The target is an AsnC family transcriptional regulator from Rhodovulum, possibly a single domain of it: MSTCVFVQLRCRPGKTYEVAEDIVLRELHSELYSTSGVYDLLLKLYIPEGEDVGKFINDRLLDIPGIERSLTTLTFKAF

The starting binder is an antibody Fv: VH: EVQLQQSGPELEKPGASVKISCKASGYDLTSGSINWVKQSNGKSLEWIGNIYTPIDLTSYNQKFKGRATLTVDKSSSTAYMQLKSLTSEDSAVYYCARKDFDSYGRDYWGQGTTLTVSS VL: DIQMTQSPASLSASVGETVTITCRASKNVKKSLAWYQQKQGKSPQLLVYNANRLAEGVPSRFSGSGSGTQFSLKINSLQPEDFGSYYCQHLYSPPRTFGGGTKLEIK

Predicted structure:
């Protein structure tokens, strides 16, 4: 069973849509939004059971050019 | 249940165009991507491209760029692949497919559409 | 583009044998590698995702392994229903290139 996590990304000024397009082409997310506030993008994605969450995200997502900062929020229980 | 139902076989002449449909049921076509794959001679698989349906964002294999066009009609839950300037090398079976983003352990494929291009 | 070199192109084996199919990527694709099974006259079906995870409903006699550039699909104790074609595909970046395929035939 896959683990649901949320990732927020802060992108370099002017790069948000380029980063979003790269994310889309990797097909890692179940949902992707642009957001207001400190971060520019919010992703919902699932991590395969038994995978290291941090390594999975680092290897699959964070090498996209234009990402300045990320915040991963683990989930425990859905209601 | 998720299903992808493709249009029936096509017979065309060189130089013509064809438009293959892929009707989705059992899920929201306005999310995720539809991928298109060509299978030649019952063996070789080639990724043609995909369309990310929320914003109609397309990505194409360079071999098909300029000839293939991927679109979606959200009101009918149908994805389309148009291929123009046909040659006999376009004779193949064409598939639409999507993966299940919630688990990764499932994918969904259409039944395939056979295209025959002959003079 | 990332090239996927799959071997062997064809393989003959008997029921009960163990076989291994390999796939090499021209660049590091991490674990973004899938294996597909295609039976005669049918669409491909997902067999393995993320290099080593079995798709839903796939028997445990199948196993995937590898990361980076070297990947293997192993089928223990072949059954009659396992004969058909097998393909690897990387999902790391567009284009999502397939291997050339392996046709597994009954000996």
């Amino acid at each position: 069973m896959s683990t649901c996590v949320f990732v927020q990304l802060r992108c370099r000024p002017g790069k948000t849509y380029e980063v979003a397009e790269d994310i889309v082409l990797r097909e890692l997310h179940s949902e992707l939004y642009s957001t207001s506030g400190v971060y520019d993008l919010l992703l919902k994605l699932y991590i395969p059971e038994g995978e290291d969450v941090g390594k999975f995200i680092n290897d699959r997502l964070l090498d996209i050019p234009g990402i300045e900062r990320s915040l991963t929020t683990l989930t425990f229980k859905a209601f | 249940e998720v299903q992808l139902q493709q249009s029936g076989p096509e017979l065309e002449k060189p130089g013509a165009s064809v438009k293959i449909s892929c009707k989705a049921s059992g899920y929201d076509l306005t999310s995720g991507s539809i991928n298109w794959v060509k299978q030649s001679n019952g063996k070789s698989l080639e990724w043609i491209g995909n369309i990310y349906t929320p914003i109609d964002l397309t990505s194409y294999n360079q071999k098909f760029k300029g000839r293939a066009t991927l679109t979606v009609d959200k009101s009918s839950s149908t994805a389309y692949m148009q291929l123009k300037s046909l040659t006999s090398e376009d004779s193949a079976v064409y598939y639409c497919a999507r993966k299940d983003f919630d688990s990764y352990g499932r994918d969904y494929w259409g039944q395939g559409t056979t295209l025959t291009v002959s003079s | 583009d990332i090239q996927m070199t799959q071997s062997p192109a064809s393989l003959s084996a008997s029921v009960g044998e163990t076989v291994t199919i390999t796939c090499r990527a021209s660049k590091n694709v991490k674990k973004s590698l899938a294996w597909y099974q295609q039976k005669q006259g049918k669409s491909p079906q997902l067999l393995v995702y993320n290099a080593n995870r079995l798709a839903e409903g796939v028997p445990s006699r199948f196993s995937g392994s590898g990361s980076g550039t070297q990947f293997s699909l192993k089928i223990n104790s072949l059954q009659p229903e396992d004969f058909g074609s097998y393909y690897c595909q990387h999902l790391y970046s567009p284009p999502r290139t397939f291997g050339g395929g392996t046709k597994l035939e009954i000996k």

Numbering runs sequentially along each chain. Binder residues are marked heavy or light, and all others belong to the target. Nothing here is measured: structures and binding effects alike are computational predictions.

The site centers on a target helix bearing Glu21, Val24 and Leu25 and the loop that follows. There Glu27 meets heavy Asn35, Asn50 and Lys99 and light Arg96. Heavy CDR3 reaches toward target Tyr46 and Pro48, while the light chain faces a charged patch of Glu51, Asp59, Arg60 and Asp63. Each step makes replacements in the best design so far, the incumbent.

The first step, heavy S33I + light S32D, is predicted to be unfavorable to binding. Heavy Ile33 rests against target Glu27 as serine did, and light Asp32 turns a hydrogen bond with Arg60 into a salt bridge. However, heavy-chain hydrogen bonds to Glu27 and Leu28 disappear. The starting design remains the incumbent.

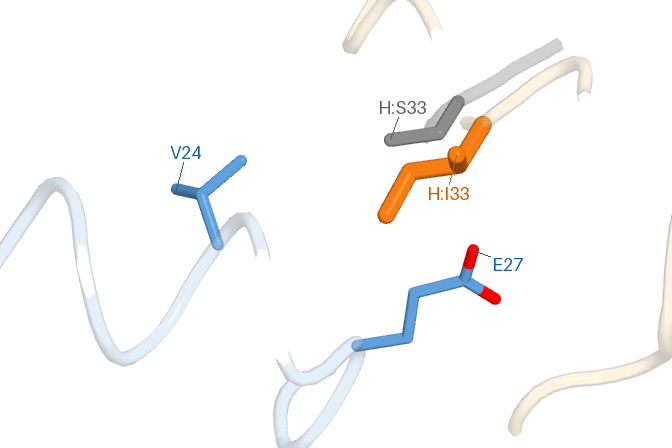
Heavy S33I is shown near target Val24 and Glu27, with the old side chain gray, the new one orange and target residues blue. Here and below, any dashes link polar atoms that lie close in one sampled model; the discussion ignores those that don't recur across predictions.

With heavy S33V + heavy K99Y + light S32A, the modelled hold on the target tightens. Heavy Val33 keeps the contact with Glu27, heavy Tyr99 gives up lysine's bond to that residue's backbone, and light Ala32 only grazes Arg60. Heavy Asn50 switches from Glu27 to the Leu25 backbone. These contacts do not readily explain the gain, but all three replacements carry forward.

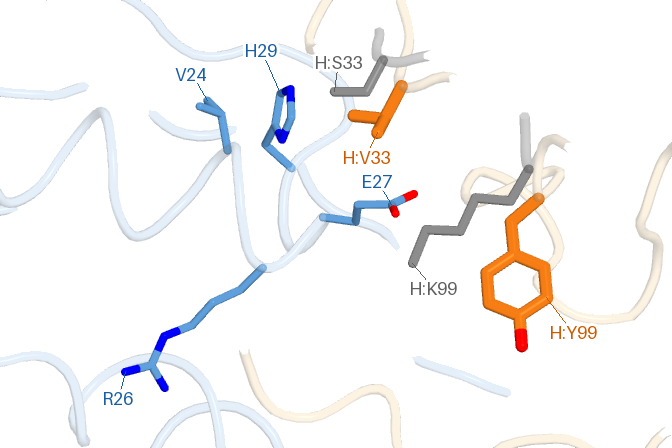
Heavy S33V and K99Y are shown with target Val24, Arg26, Glu27 and His29.

The heavy D102N + light K30D variant is predicted to bind far worse and is discarded. Heavy Asn102 loses aspartate's hydrogen bond to target Ser30. Light Lys30 had paired with Asp63 and bonded to the Asp59 backbone, whereas aspartate sets a negative charge beside Asp59. Repulsion is a likely contributor.

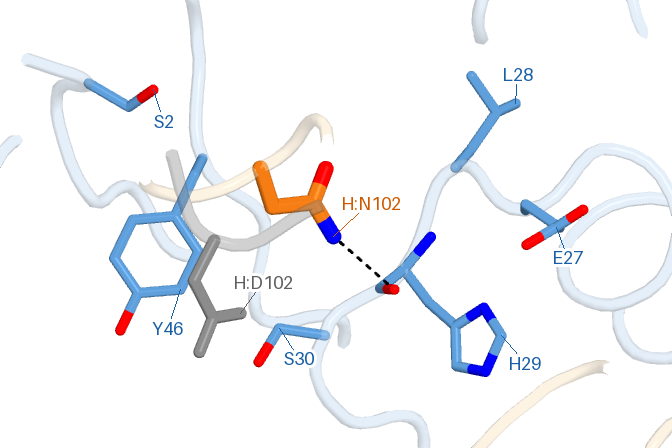
Heavy D102N is shown with target Ser2, Glu27 through Ser30, and Tyr46.

Heavy L57W + light S93T appears favorable to computed binding, and both enter the incumbent. In heavy CDR2, leucine touched target Glu21 and Leu25; tryptophan lies across Ala20, Glu21 and Val24. Its broad ring plausibly covers the helix better. Light Thr93 makes less contact with Arg26 than serine did.

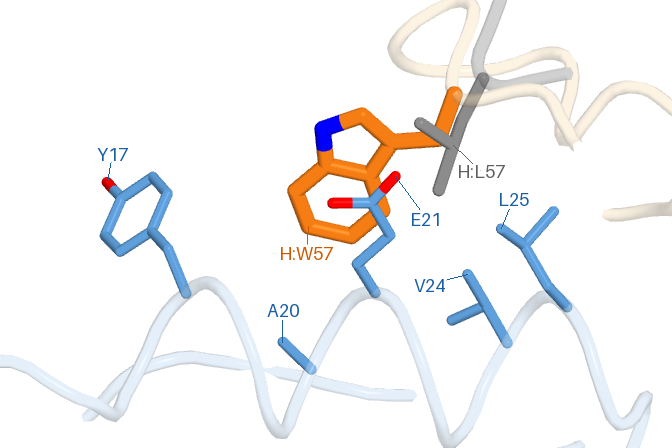
Heavy L57W is shown beside target Tyr17, Ala20, Glu21, Val24 and Leu25.

Once heavy D102L + light R53Y is present, the predicted grip tightens, and the pair is kept. Heavy Leu102 exchanges aspartate's contacts with Ser30 and Tyr46 for nonpolar ones with Pro48 and Phe56, and its backbone bonds to Ser2. Light Tyr53 preserves arginine's bond to the Glu49 backbone, lies against Pro48 and Glu51, and hydrogen-bonds to the latter. Both may help bury the surface around Pro48.

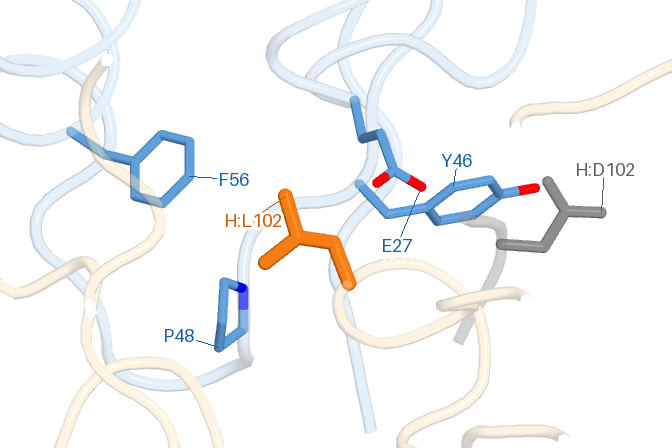
Heavy D102L is shown with target Glu27, Tyr46, Pro48 and Phe56, the old binder laid onto the new pose.

The heavy Y52F + light P94A variant binds far worse in the model. Heavy Phe52 retains target Val24 but leaves His29, and light Ala94 reaches Leu25, which proline did not. Elsewhere, heavy Asn50 loses its bond to Leu25, and heavy Leu102 parts from Ser2 and Pro48. The incumbent stands.

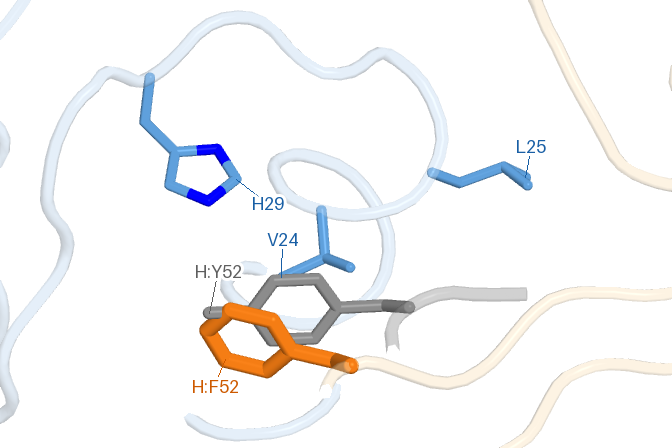
Heavy Y52F is shown with target Val24, Leu25 and His29.

Heavy F101P + light P94A is likewise predicted to be strongly unfavorable and is dropped. Heavy Phe101 had no steady contact, while proline's backbone bonds to target Ser30. Light Ala94 again meets Leu25. The pose shifts, and heavy Asn50 and Leu102 lose the same partners as before, perhaps because proline constrains CDR3.

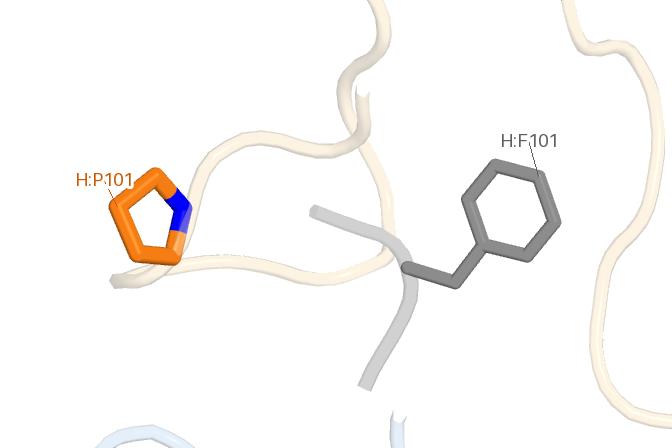
Heavy F101P is shown with the old binder laid onto the new pose and no target residue near enough to draw.

With heavy L102Y + light Y92W, the computed hold loosens greatly, so neither is retained. Heavy Tyr102 trades Pro48 and Phe56 for Tyr46 and a hydrogen bond to Arg60. Light Trp92 spreads over Asp59, Arg60 and Asp63 but forfeits tyrosine's bond to Asp63. Either exchange could be costly.

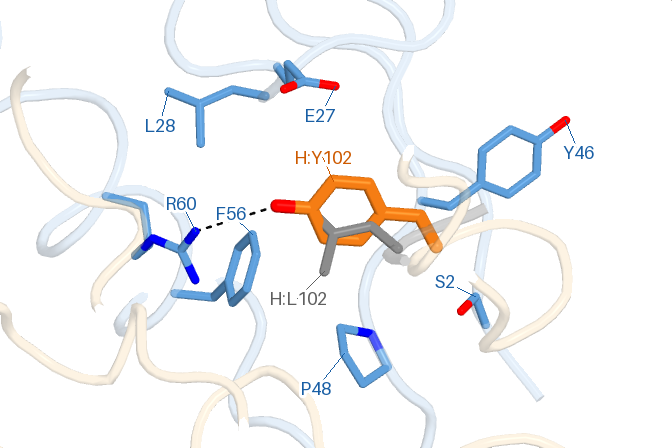
Heavy L102Y is shown with target Ser2, Glu27, Leu28, Tyr46, Pro48, Phe56 and Arg60.

The heavy N50G + light Y92K variant is expected to bind worse and is set aside. Glycine removes heavy Asn50's bond to the Leu25 backbone. Light Lys92 forms a salt bridge with Asp63 and bonds to the Asp59 backbone, but approaches the positive Arg26. Light Lys30 moves its salt bridge from Asp63 to Asp59.

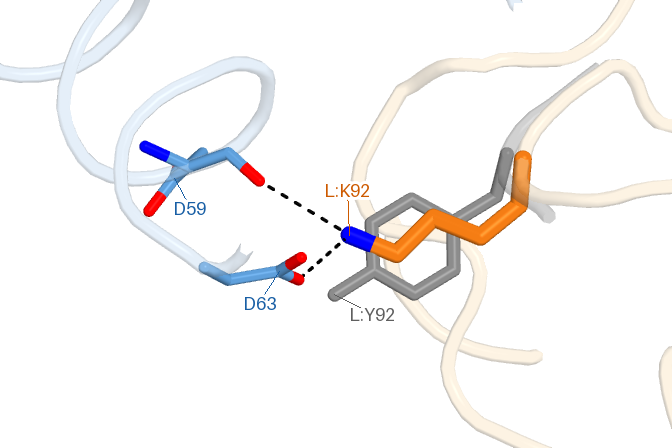
Light Y92K is shown with target Asp59 and Asp63.

Heavy Y52F + light Y49F seems inconsequential for predicted binding, leaving the incumbent in place. Heavy Phe52 still contacts Val24 and His29, and the framework residue light Phe49 still covers Pro48. The rings apparently suffice without their hydroxyls.

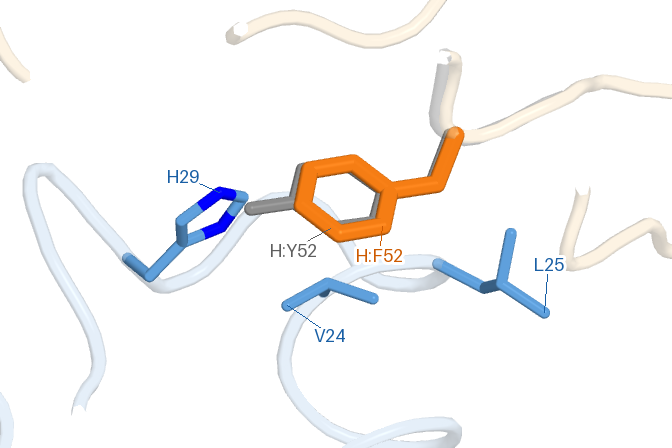
Heavy Y52F is shown near target Val24, Leu25 and His29.

Under heavy Y52F + heavy S103E + light P94A, the modelled grip stays about the same, and the incumbent is unchanged. Heavy Phe52 keeps both its partners, heavy Glu103 stays on Tyr46 and adds a bond to Ser30, and light Ala94 makes no steady contact. Two of these replacements fared badly together earlier, so their effect seems to depend on context.

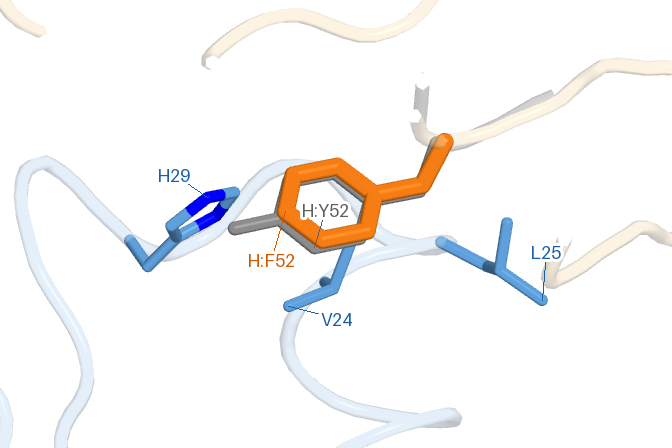
Target Val24, Leu25 and His29 are drawn beside heavy Y52F.

The heavy Y99I + heavy L102R variant is predicted to bind far worse and is not kept. Heavy Tyr99 had come to rest on Glu27, which isoleucine scarcely reaches. Heavy Arg102 abandons Ser2, Pro48 and Phe56 for Ser30 and Tyr46. A charged side chain probably suits leucine's nonpolar niche poorly, though the two effects cannot be separated.

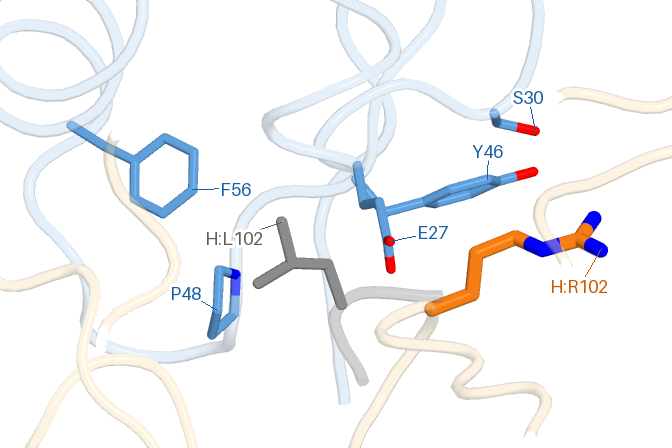
Heavy L102R is shown with target Glu27, Ser30, Tyr46, Pro48 and Phe56.

Heavy S103A + light N52H makes little difference to computed binding and is not adopted. Heavy Ala103 touches Tyr46 as serine did, suggesting that the hydroxyl is dispensable. Light position 52 has no steady target contact in either form.

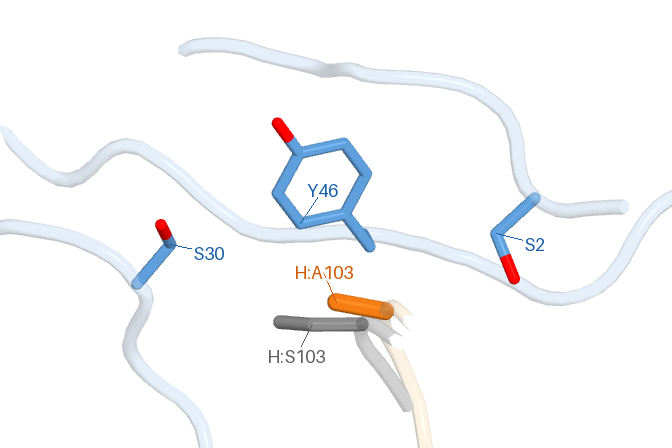
Heavy S103A is shown with target Ser2, Ser30 and Tyr46.

Given light P94A + light P95I, the predicted hold tightens, and this becomes the incumbent. Neither proline made steady contact. Light Ala94 now meets Leu25, while light Ile95 stays clear of the target. The backbone of light Tyr92 gains a bond to Arg26, and light Arg96 settles against that residue too. Removing both prolines may let light CDR3 fit more closely.

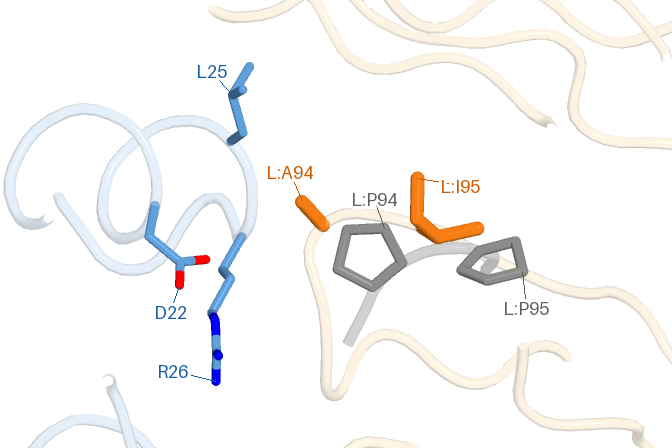
Light P94A and P95I are shown with target Asp22, Leu25 and Arg26.

The heavy V33Q + heavy L102Y variant binds worse in the model and is discarded. Heavy Gln33 keeps Glu27 and adds packing and a hydrogen bond to the backbone at Val24. Heavy Tyr102 retains Pro48 and Phe56 this time and reaches Tyr46 and Arg60, though it loses Leu28. The contacts offer no clear reason for the decline.

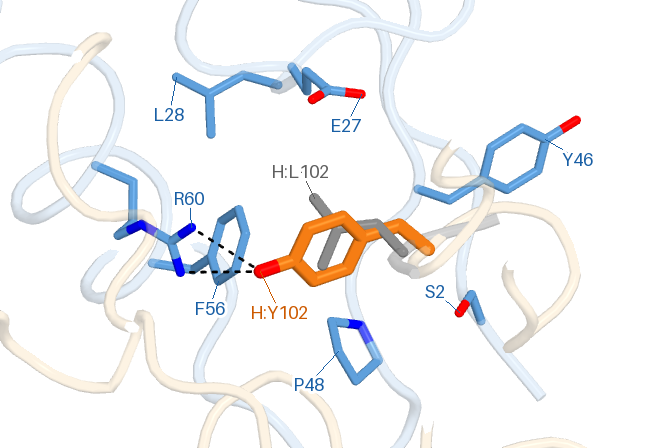
Heavy L102Y is shown among target Ser2, Glu27, Leu28, Tyr46, Pro48, Phe56 and Arg60.

Heavy Y52W + light Y92K appears neutral for predicted binding, and the incumbent stays. Heavy Trp52 covers Val24 and His29 as tyrosine did. Light Lys92 again pairs with Asp63 near Arg26, while light Lys30 turns to Asp59. Since lysine is tolerated here, the earlier decline may owe more to heavy N50G.

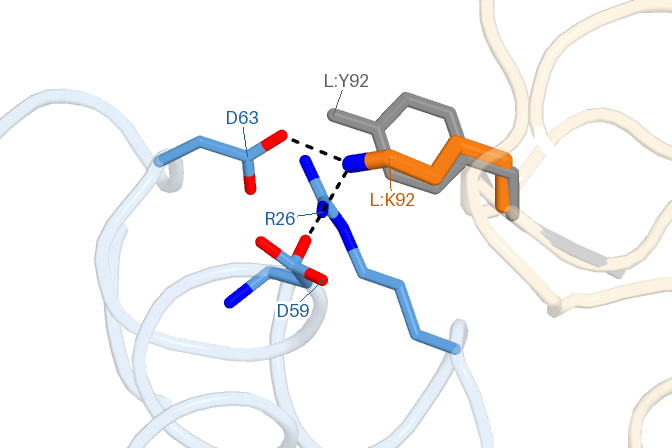
Light Y92K is shown with target Arg26, Asp59 and Asp63.

The best design carries heavy S33V + L57W + K99Y + D102L and light S32A + R53Y + S93T + P94A + P95I. It is predicted to bind far better than the start, with a confidently modelled interface.

Its sequence is: VH: EVQLQQSGPELEKPGASVKISCKASGYDLTSGVINWVKQSNGKSLEWIGNIYTPIDWTSYNQKFKGRATLTVDKSSSTAYMQLKSLTSEDSAVYYCARYDFLSYGRDYWGQGTTLTVSS VL: DIQMTQSPASLSASVGETVTITCRASKNVKKALAWYQQKQGKSPQLLVYNANYLAEGVPSRFSGSGSGTQFSLKINSLQPEDFGSYYCQHLYTAIRTFGGGTKLEIK

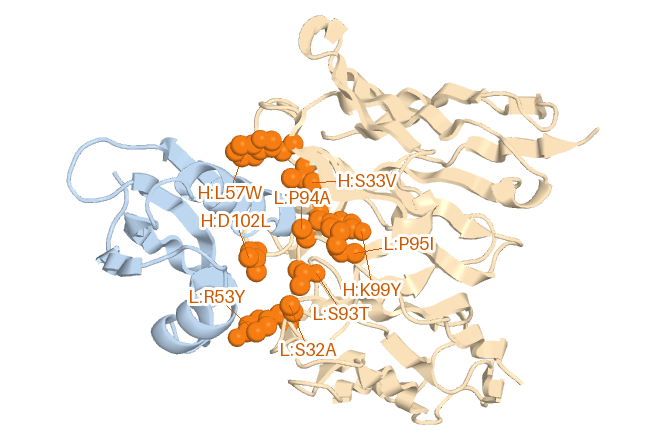
The final complex has the target in pale blue, the binder in pale orange and the side chains that differ from the start as orange spheres.

The predictions favor aromatic cover on the target helix and its adjoining loop: tryptophan at heavy 57, and a ring at heavy 52, where several kinds can serve. Around target Glu27 they favor heavy Val33 and Tyr99 for packing, with heavy Asn35 and light Arg96 as polar partners. Heavy Asn50 bonds to the Leu25 backbone, and light Ala94, paired with Ile95, meets Leu25 as well.

Around target Pro48 and Phe56, the preferred combination is leucine at heavy 102, tyrosine at light 53 and a ring at light 49. The acidic Asp59 and Asp63 suit lysine at light 30 and a hydrogen-bond donor such as tyrosine or lysine at light 92. Heavy 103 and light 52 appear permissive.

The models argue against acid at light 30, tyrosine or arginine at heavy 102, proline at heavy 101 and glycine at heavy 50. Each was tried only alongside another replacement, so these cautions remain inferences.